# Side-chain swaps in a minibinder against nitrous oxide reductase

A loop methionine, flanked by an arginine and an isoleucine, sat at the centre of this site on bacterial nitrous oxide reductase. A 64-residue minibinder met that loop with its third strand and second helix. All structures and outcomes here were computed, and none was measured.

Target sequence: MVRKARCARMKIYGWILLGWLGVLAFSGCGASENLPRIRYGEDACANCRMIINEPQFGCAIETPDGEFRKYDDFNCMFLDVEREKLTPKRYFVPNYHKPDEWLDGTQAFYVRADDLQTPMGSRVLAVPSREAAEQEAQRLKGKVLTFDEVRRELLGK

Starting binder: EVERIIREMRREGIKVEKVKDGNMTYYSVEFEVKGEEYEYKVRDNKSALQDLRNILKLFKRLQQ

Modelled complex:
């Protein structure tokens, strides 16, 4: 286990003329600044190889080596992670109401509903808050789930 | 038409097979360019024609 990167905090060295250049050198700890980009109609799901077409359900993970794996539905994402024994550094899920906006999957809220059509049948959508999830659950006659709950359901656990 | 694009893909050496897997039907598309293998699945739905066209375009781009 190597020491995990935490943002390097600038320290005032009592001797130094901390030029703006020195501050920049210590401030650069944002190793995971890149975001995945799904090319809809072109990229294939890493789990099922299906062309990814629906932005409202296209999700991704970042692996520890900085690579992105992209998926067409939430069940594909969780299945791939489980089967391939991946250790995702970050989970990216689309905001259902603004699908060009990424949410942190571990902090997002999920709604599962029988009548929600999704590309691979997860019947799940993601939103940024519990309040938004409750509104969608009421509209769809579904249920609100946290990250751990939706993961367990889609894996059949 | 989907059949016409599939015939063109096959003429280019692209392997295309229609597959039924339970209640889902899709096209399996496989090819190799410059030693790299590519695999795509295209759901048999309203997007199928455009998805297959996109794969053929990608194939031609990868060749040069």

Each trial altered the working design, meaning the best binder so far. Swaps always refer to the binder, and target residues are marked as such.

## Trial 1: Tyr26→Trp, Ile55→Phe

Tyr26, on the second strand, had no steady target contact, while Ile55, on the second helix, rested against target Ile51. Introduced into the working design, the swaps produced a large loss in predicted binding. No reliable pose emerged, so crowding by the bigger rings was only a possibility.

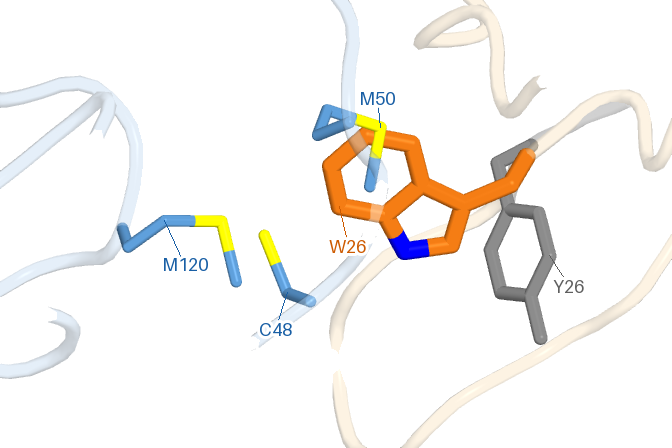
Tyr26→Trp overlaid on the earlier pose, with the old side chain gray, the new one orange, and target Cys48, Met50 and Met120 blue. The close-ups each come from a single predicted structure, whose polar contacts are dashed; a bond that most other predictions lack is treated as absent in the text.

## Trial 2: Tyr26→Arg, Val42→Ala

Tyr26 lacked a steady partner, and Val42, on the third strand, grazed target Met50 and Ile51. The prediction was a steep regression. The binder could not be placed with confidence, and the old contacts did not explain why.

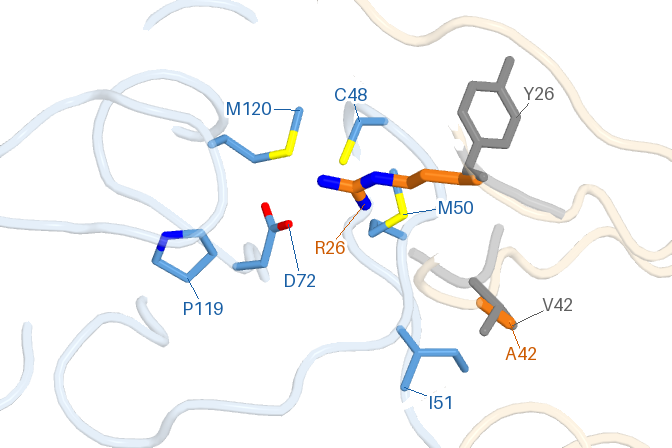
Tyr26→Arg and Val42→Ala overlaid on the earlier pose near target Met50 and Ile51.

## Trial 3: Asp51→Phe, Asn54→Gln

On the helix, Asp51 touched target Ile51 and hydrogen-bonded to target Asn53, while Asn54 bonded to the backbone of target Gly41. With these swaps, the target was expected to be held far more weakly. The pose was uncertain, but phenylalanine's inability to form the Asp51 hydrogen bond may have contributed.

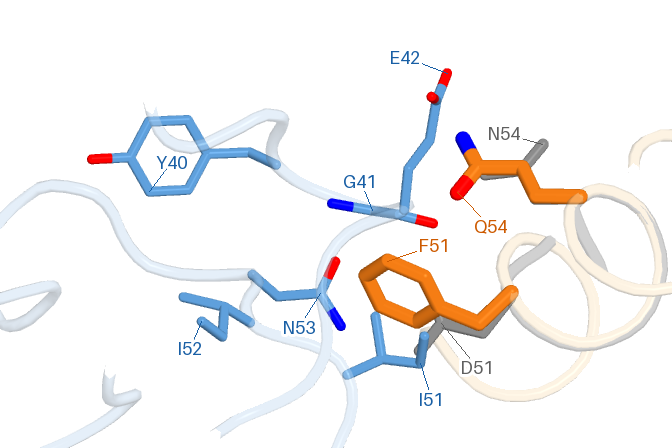
Asp51→Phe and Asn54→Gln overlaid on the earlier pose near target Gly41, Ile51 and Asn53.

## Trial 4: Val42→Ile, Ile55→Glu, Arg61→Ala

Val42 grazed the central loop, Ile55 leaned on target Ile51, and helical Arg61 brushed target Glu42. Making the swaps gave a decline in predicted binding. The binder shifted: Glu55 formed a salt bridge with target Arg3, binder Tyr38 met the same arginine, and Asp51 left target Ile51. A charge at position 55 probably suited that hydrophobic neighbour poorly.

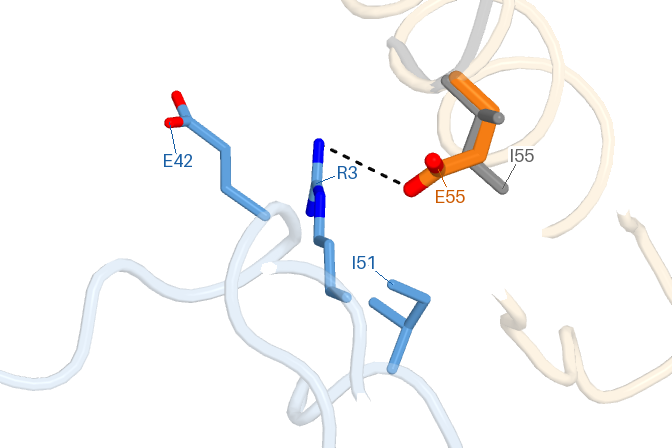
Ile55→Glu near target Arg3, Glu42 and Ile51, with the old binder overlaid on the new pose.

## Trial 5: Tyr40→Leu, Asn54→Ser

Tyr40, on the third strand, covered target Ala44 and Ile51, and Asn54 bonded to target Gly41. The pair produced a loss in modelled binding. Ser54 kept the bond and added packing, and binder Ser47 gained a bond to target Asn53. However, Leu40 reached only target Ala44, and binder Arg61 approached the like charge of target Arg39. Either drawback could have outweighed the gains.

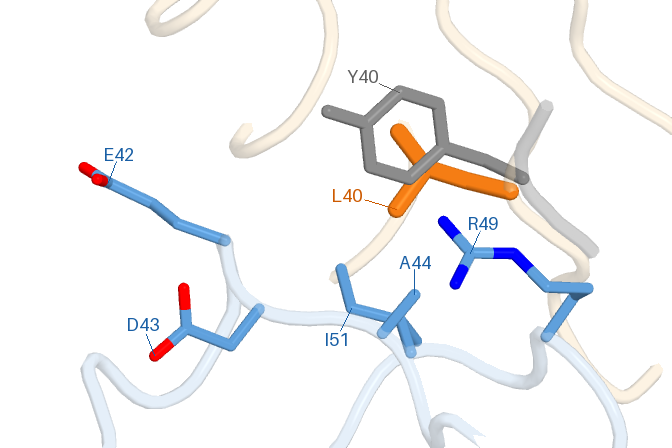
Tyr40→Leu near target Ala44 and Ile51.

## Trial 6: Glu39→Met, Lys41→Arg, Val42→Leu

Along the third strand, Glu39 lay against target Arg49 and made a backbone hydrogen bond to it. Lys41 paired backbone to backbone with target Arg49 and Ile51 and packed against target Arg49 and Met50, while Val42 made only glancing contact. The computed result was a large regression. The backbone bonds survived and Arg41 added a bond to the backbone of target Cys48, but Leu42 brushed only target Met50, and binder Arg43 lost its packing against target Pro119. The extra bond apparently could not offset disturbed packing.

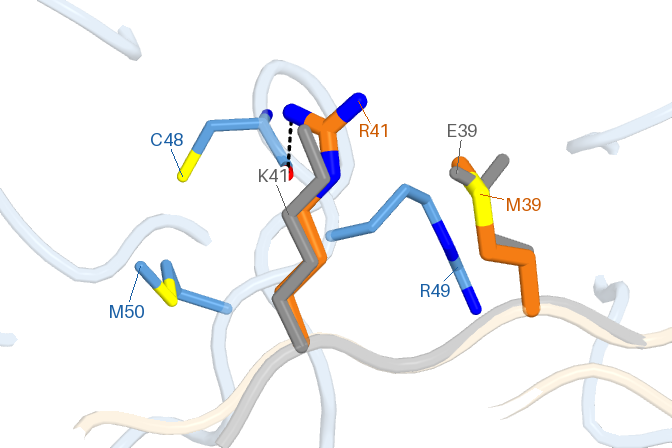
Lys41→Arg and Glu39→Met near target Cys48, Arg49 and Met50, with the old binder overlaid on the new pose.

## Trial 7: Lys41→Trp, Arg43→Ile

Lys41 lay along the central loop. Arg43, on the same strand, touched target Met50 and Pro119 and hydrogen-bonded to the proline's backbone. Adopting the swaps was predicted to loosen the hold greatly. No dependable pose resulted, perhaps partly because isoleucine has no side-chain hydrogen-bond donor.

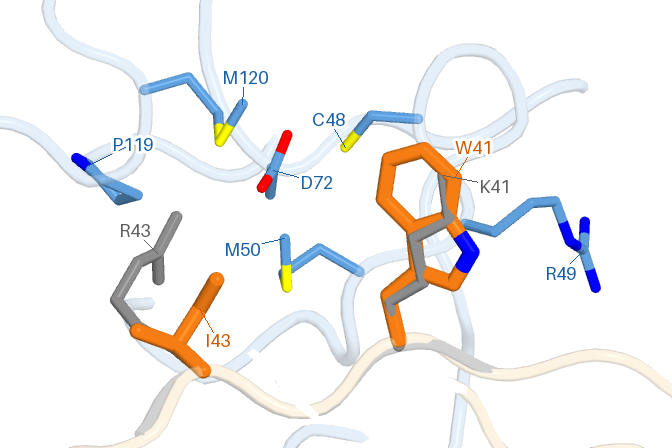
Lys41→Trp and Arg43→Ile overlaid on the earlier pose near target Arg49, Met50 and Pro119.

## Trial 8: Glu39→Trp, Lys41→Glu

Both original residues rested against target Arg49. Swapping them brought a sharp decline in computed binding and left the pose unresolved. Offering an acid at position 41 to that arginine did not appear sufficient.

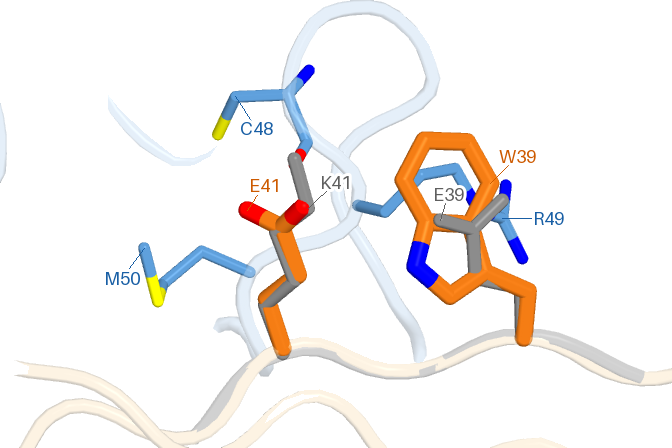
Lys41→Glu and Glu39→Trp overlaid on the earlier pose near target Arg49 and Met50.

## Trial 9: Ser47→Thr, Asp51→Gln

Helical Ser47 skimmed target Asn53, the hydrogen-bond partner of Asp51. In the working design, the swaps produced a predicted loss. Both new residues bonded to target Asn53, but packing disappeared between Arg43 and target Pro119 and between Ile55 and target Ile51. The longer glutamine may have nudged the binder out of position.

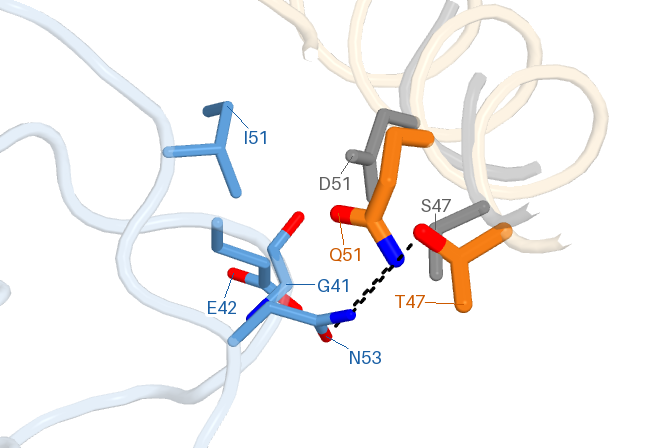
Asp51→Gln and Ser47→Thr near target Ile51 and Asn53.

## Trial 10: Met24→Trp, Glu39→Asp, Arg43→Tyr

Met24, on the second strand, shared target Met50 with Arg43, while Glu39 met target Arg49. The variant registered a severe predicted regression, with no trustworthy pose. Two bulky rings might have crowded the target methionine.

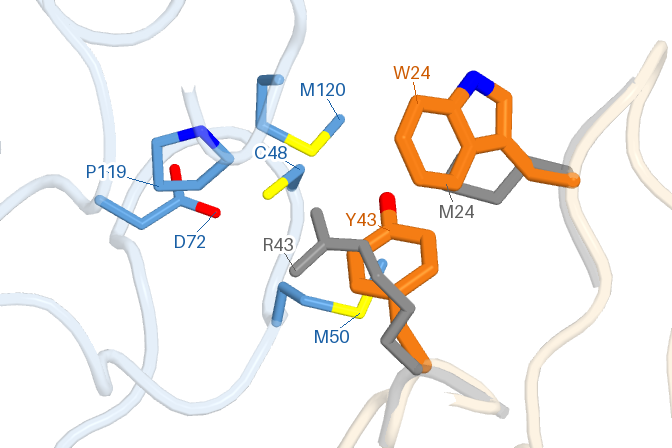
Arg43→Tyr and Met24→Trp overlaid on the earlier pose near target Met50, Pro119 and Met120.

## Trial 11: Tyr40→Phe, Lys41→Met

Tyr40 covered target Ala44 and Ile51, and Lys41 covered target Arg49 and Met50. With both replaced, the expected hold was much weaker, and placement was uncertain. Both swaps roughly preserved shape, which suggested that the lost hydroxyl or the lost charge mattered.

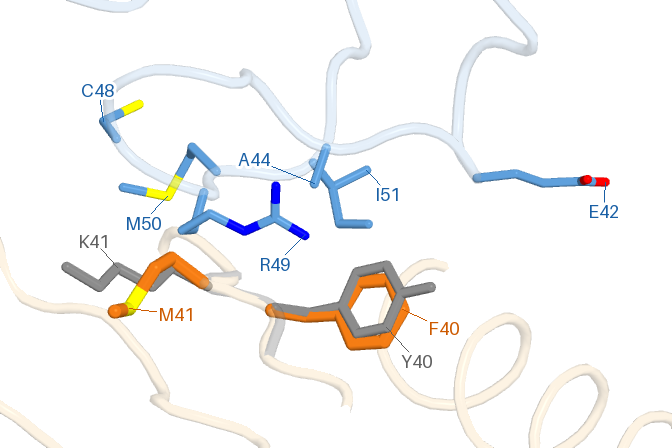
Lys41→Met and Tyr40→Phe overlaid on the earlier pose near target Ala44, Arg49, Met50 and Ile51.

## Trial 12: Met24→Val, Tyr26→Lys, Arg43→Glu

Met24 and Arg43 touched target Met50, whereas Tyr26 had no stable contact. The swaps gave a large decline in modelled binding and no clear pose. Shorter side chains at 24 and 43 may have uncovered the methionine, and glutamate could not donate arginine's hydrogen bond.

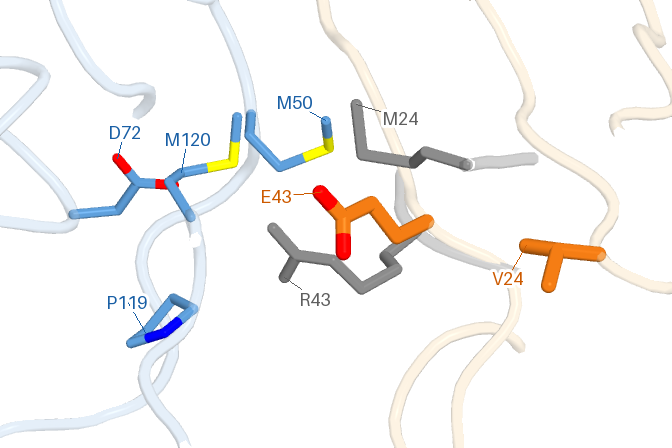
Arg43→Glu and Met24→Val overlaid on the earlier pose near target Met50, Asp72 and Pro119.

## Trial 13: Tyr40→Trp, Arg43→Ser

Tyr40 sat against target Ala44 and Ile51, and Arg43 reached target Met50 and Pro119. Together the swaps produced a heavy predicted loss. No pose was convincing, though serine was probably too short to span the same distance.

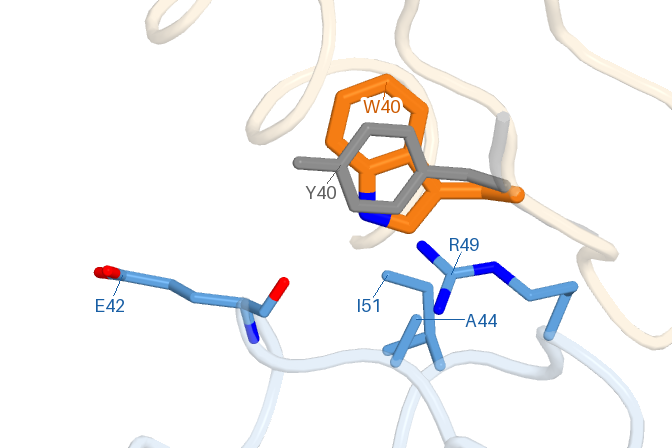
Tyr40→Trp overlaid on the earlier pose near target Ala44 and Ile51.

## Trial 14: Tyr26→Arg, Asp51→Arg

Tyr26 made no lasting contact, while Asp51 met target Ile51 and Asn53. The computed outcome was a major regression, without a settled pose. A long cation plausibly fitted badly where a short acid had been. The starting binder remained the working design.

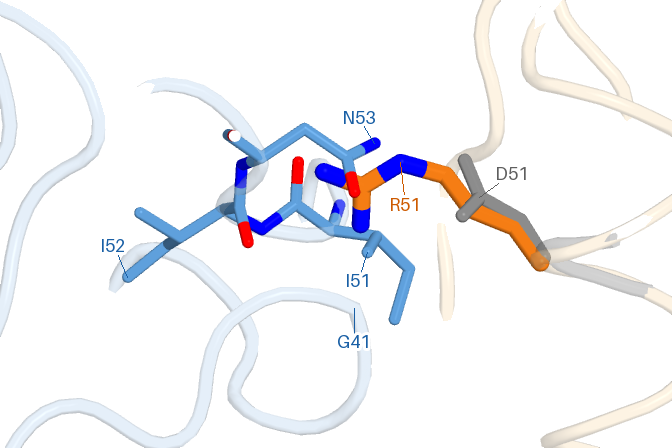
Asp51→Arg overlaid on the earlier pose near target Ile51 and Asn53.

## Trial 15: Tyr40→Phe, Val42→Ala

Tyr40 covered target Ala44 and Ile51, and Val42 grazed target Met50 and Ile51. With these swaps, the target was predicted to be held more tightly, and both were carried forward. Phe40 kept the ring's contacts, Ala42 brushed only target Met50, and Ser47 gained a hydrogen bond to target Asn53. The smaller alanine may have let the binder settle. Both swaps had appeared in losing variants, which cast suspicion on their partners there, Tyr26→Arg and Lys41→Met.

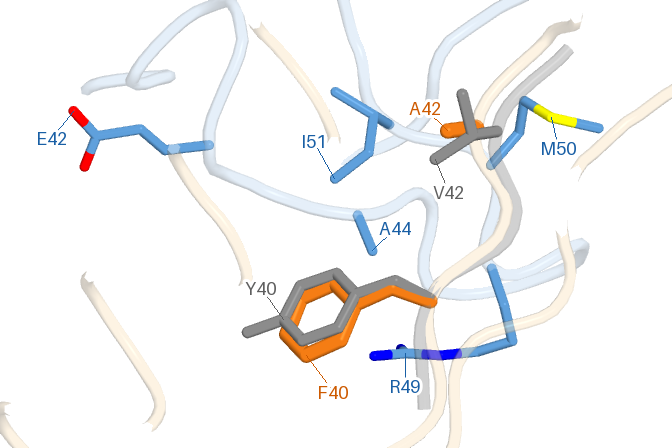
Tyr40→Phe and Val42→Ala near target Ala44, Met50 and Ile51.

## Trial 16: Phe40→Tyr, Ser47→Tyr

Phe40 lay on target Ala44 and Ile51, and Ser47 bonded to target Asn53. Introducing the tyrosines improved predicted binding, and this became the working design. Position 40 kept its partners, while Tyr47 packed against target Asn53 and Glu54 and hydrogen-bonded to the glutamate. That broader contact was the likelier cause, although it was not tested alone.

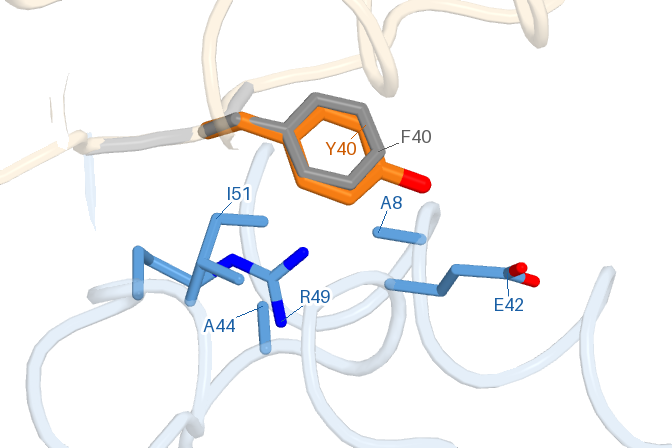
Phe40→Tyr near target Ala44 and Ile51, with the old binder overlaid on the new pose.

## Trial 17: Tyr40→Asn, Lys41→Ile

Between them, Tyr40 and Lys41 covered target Ala44, Arg49, Met50 and Ile51. Replacing them produced a large loss in computed binding and no reliable pose. Removing both the ring and the long cation probably stripped away central packing.

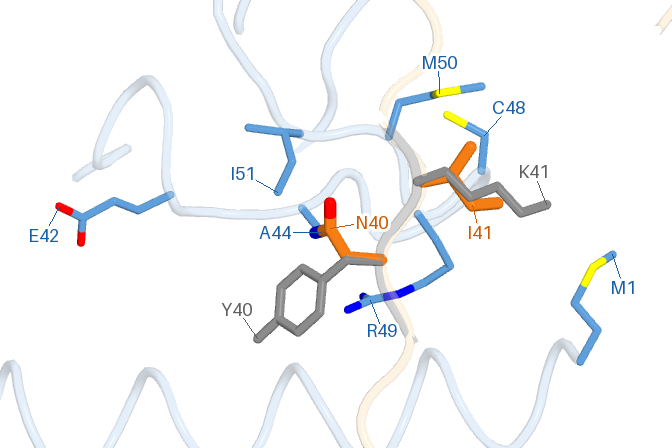
Tyr40→Asn and Lys41→Ile overlaid on the earlier pose near target Ala44, Arg49, Met50 and Ile51.

## Trial 18: Lys41→Ser, Tyr47→Gln, Arg61→Ala

Lys41 lined the central loop, Tyr47 met target Asn53 and Glu54, and Arg61 had no steady partner. The prediction showed a deep regression, with the placement in doubt. Losing the lysine, the ring or both could have accounted for it.

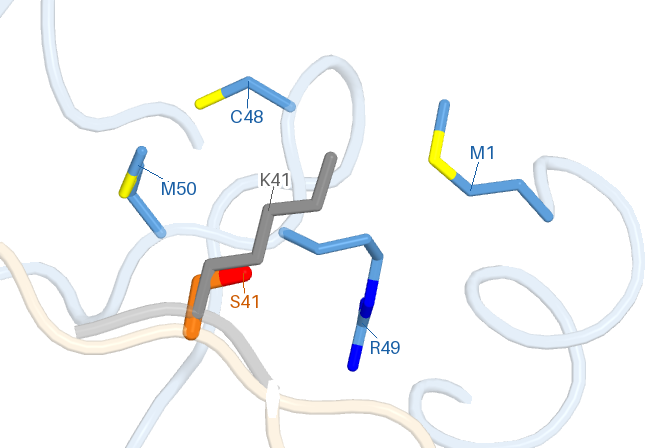
Lys41→Ser overlaid on the earlier pose near target Cys48, Arg49 and Met50.

## Trial 19: Glu39→Met, Tyr47→Trp, Asp51→Asn

Glu39 now made only its backbone bond to target Arg49. Tyr47 touched target Asn53 and Glu54, and Asp51 met target Ile51 and Asn53. With the swaps, the expected hold was tighter, and all three were kept. Met39 restored packing against target Arg49, Trp47 retained the ring's packing without its hydrogen bond, and Asn51 preserved the aspartate's contacts. Better packing or less negative charge near an acidic site may have helped, but no swap was isolated.

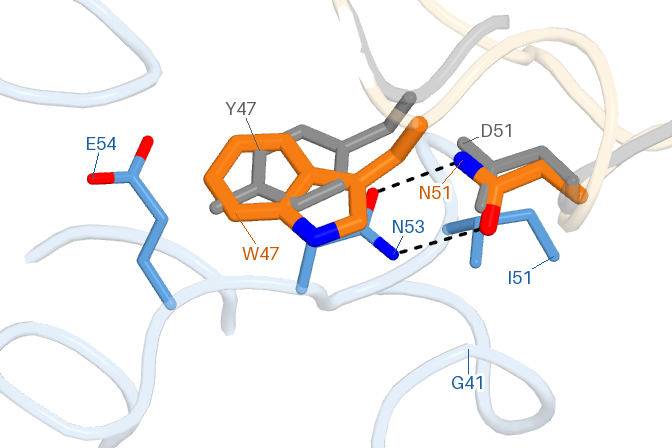
Asp51→Asn and Tyr47→Trp near target Ile51, Asn53 and Glu54.

## The resulting design

The best design came from trial 19 and was predicted to bind far better than the start, with a confidently modelled interface. Its net swaps were Glu39→Met, Val42→Ala, Ser47→Trp and Asp51→Asn.

Final binder: EVERIIREMRREGIKVEKVKDGNMTYYSVEFEVKGEEYMYKARDNKWALQNLRNILKLFKRLQQ

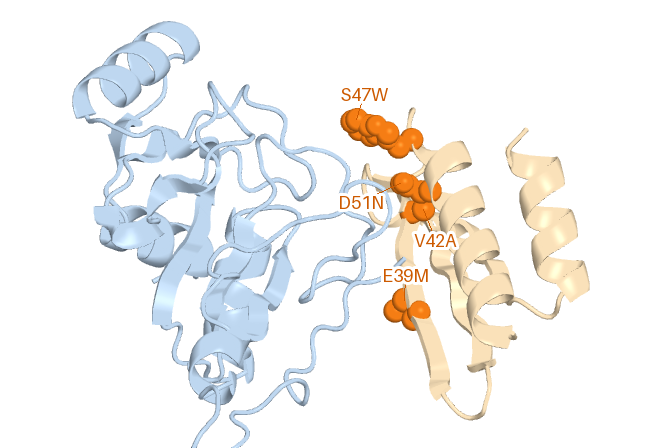
The final complex, with the target pale blue, the binder pale orange and the changed side chains as orange spheres.

## What this target wanted

The predictions favored a strand paired with the backbone of target Arg49 and Ile51, carrying methionine at 39, tyrosine or phenylalanine at 40, lysine at 41, a small alanine at 42 and arginine at 43. Binder Met24 and Tyr26 finished against target Met120 and Met50, respectively. On the helix, the predictions favored an aromatic ring at 47 against target Asn53 and Glu54, short hydrogen-bonding side chains at 51 and 54, and isoleucine at 55 against target Ile51.

They argued against replacing binder Tyr26, Lys41 or Arg43, against long or bulky residues at 51, and against a charge at 55. Because every trial combined swaps, these preferences remained inferences about individual positions.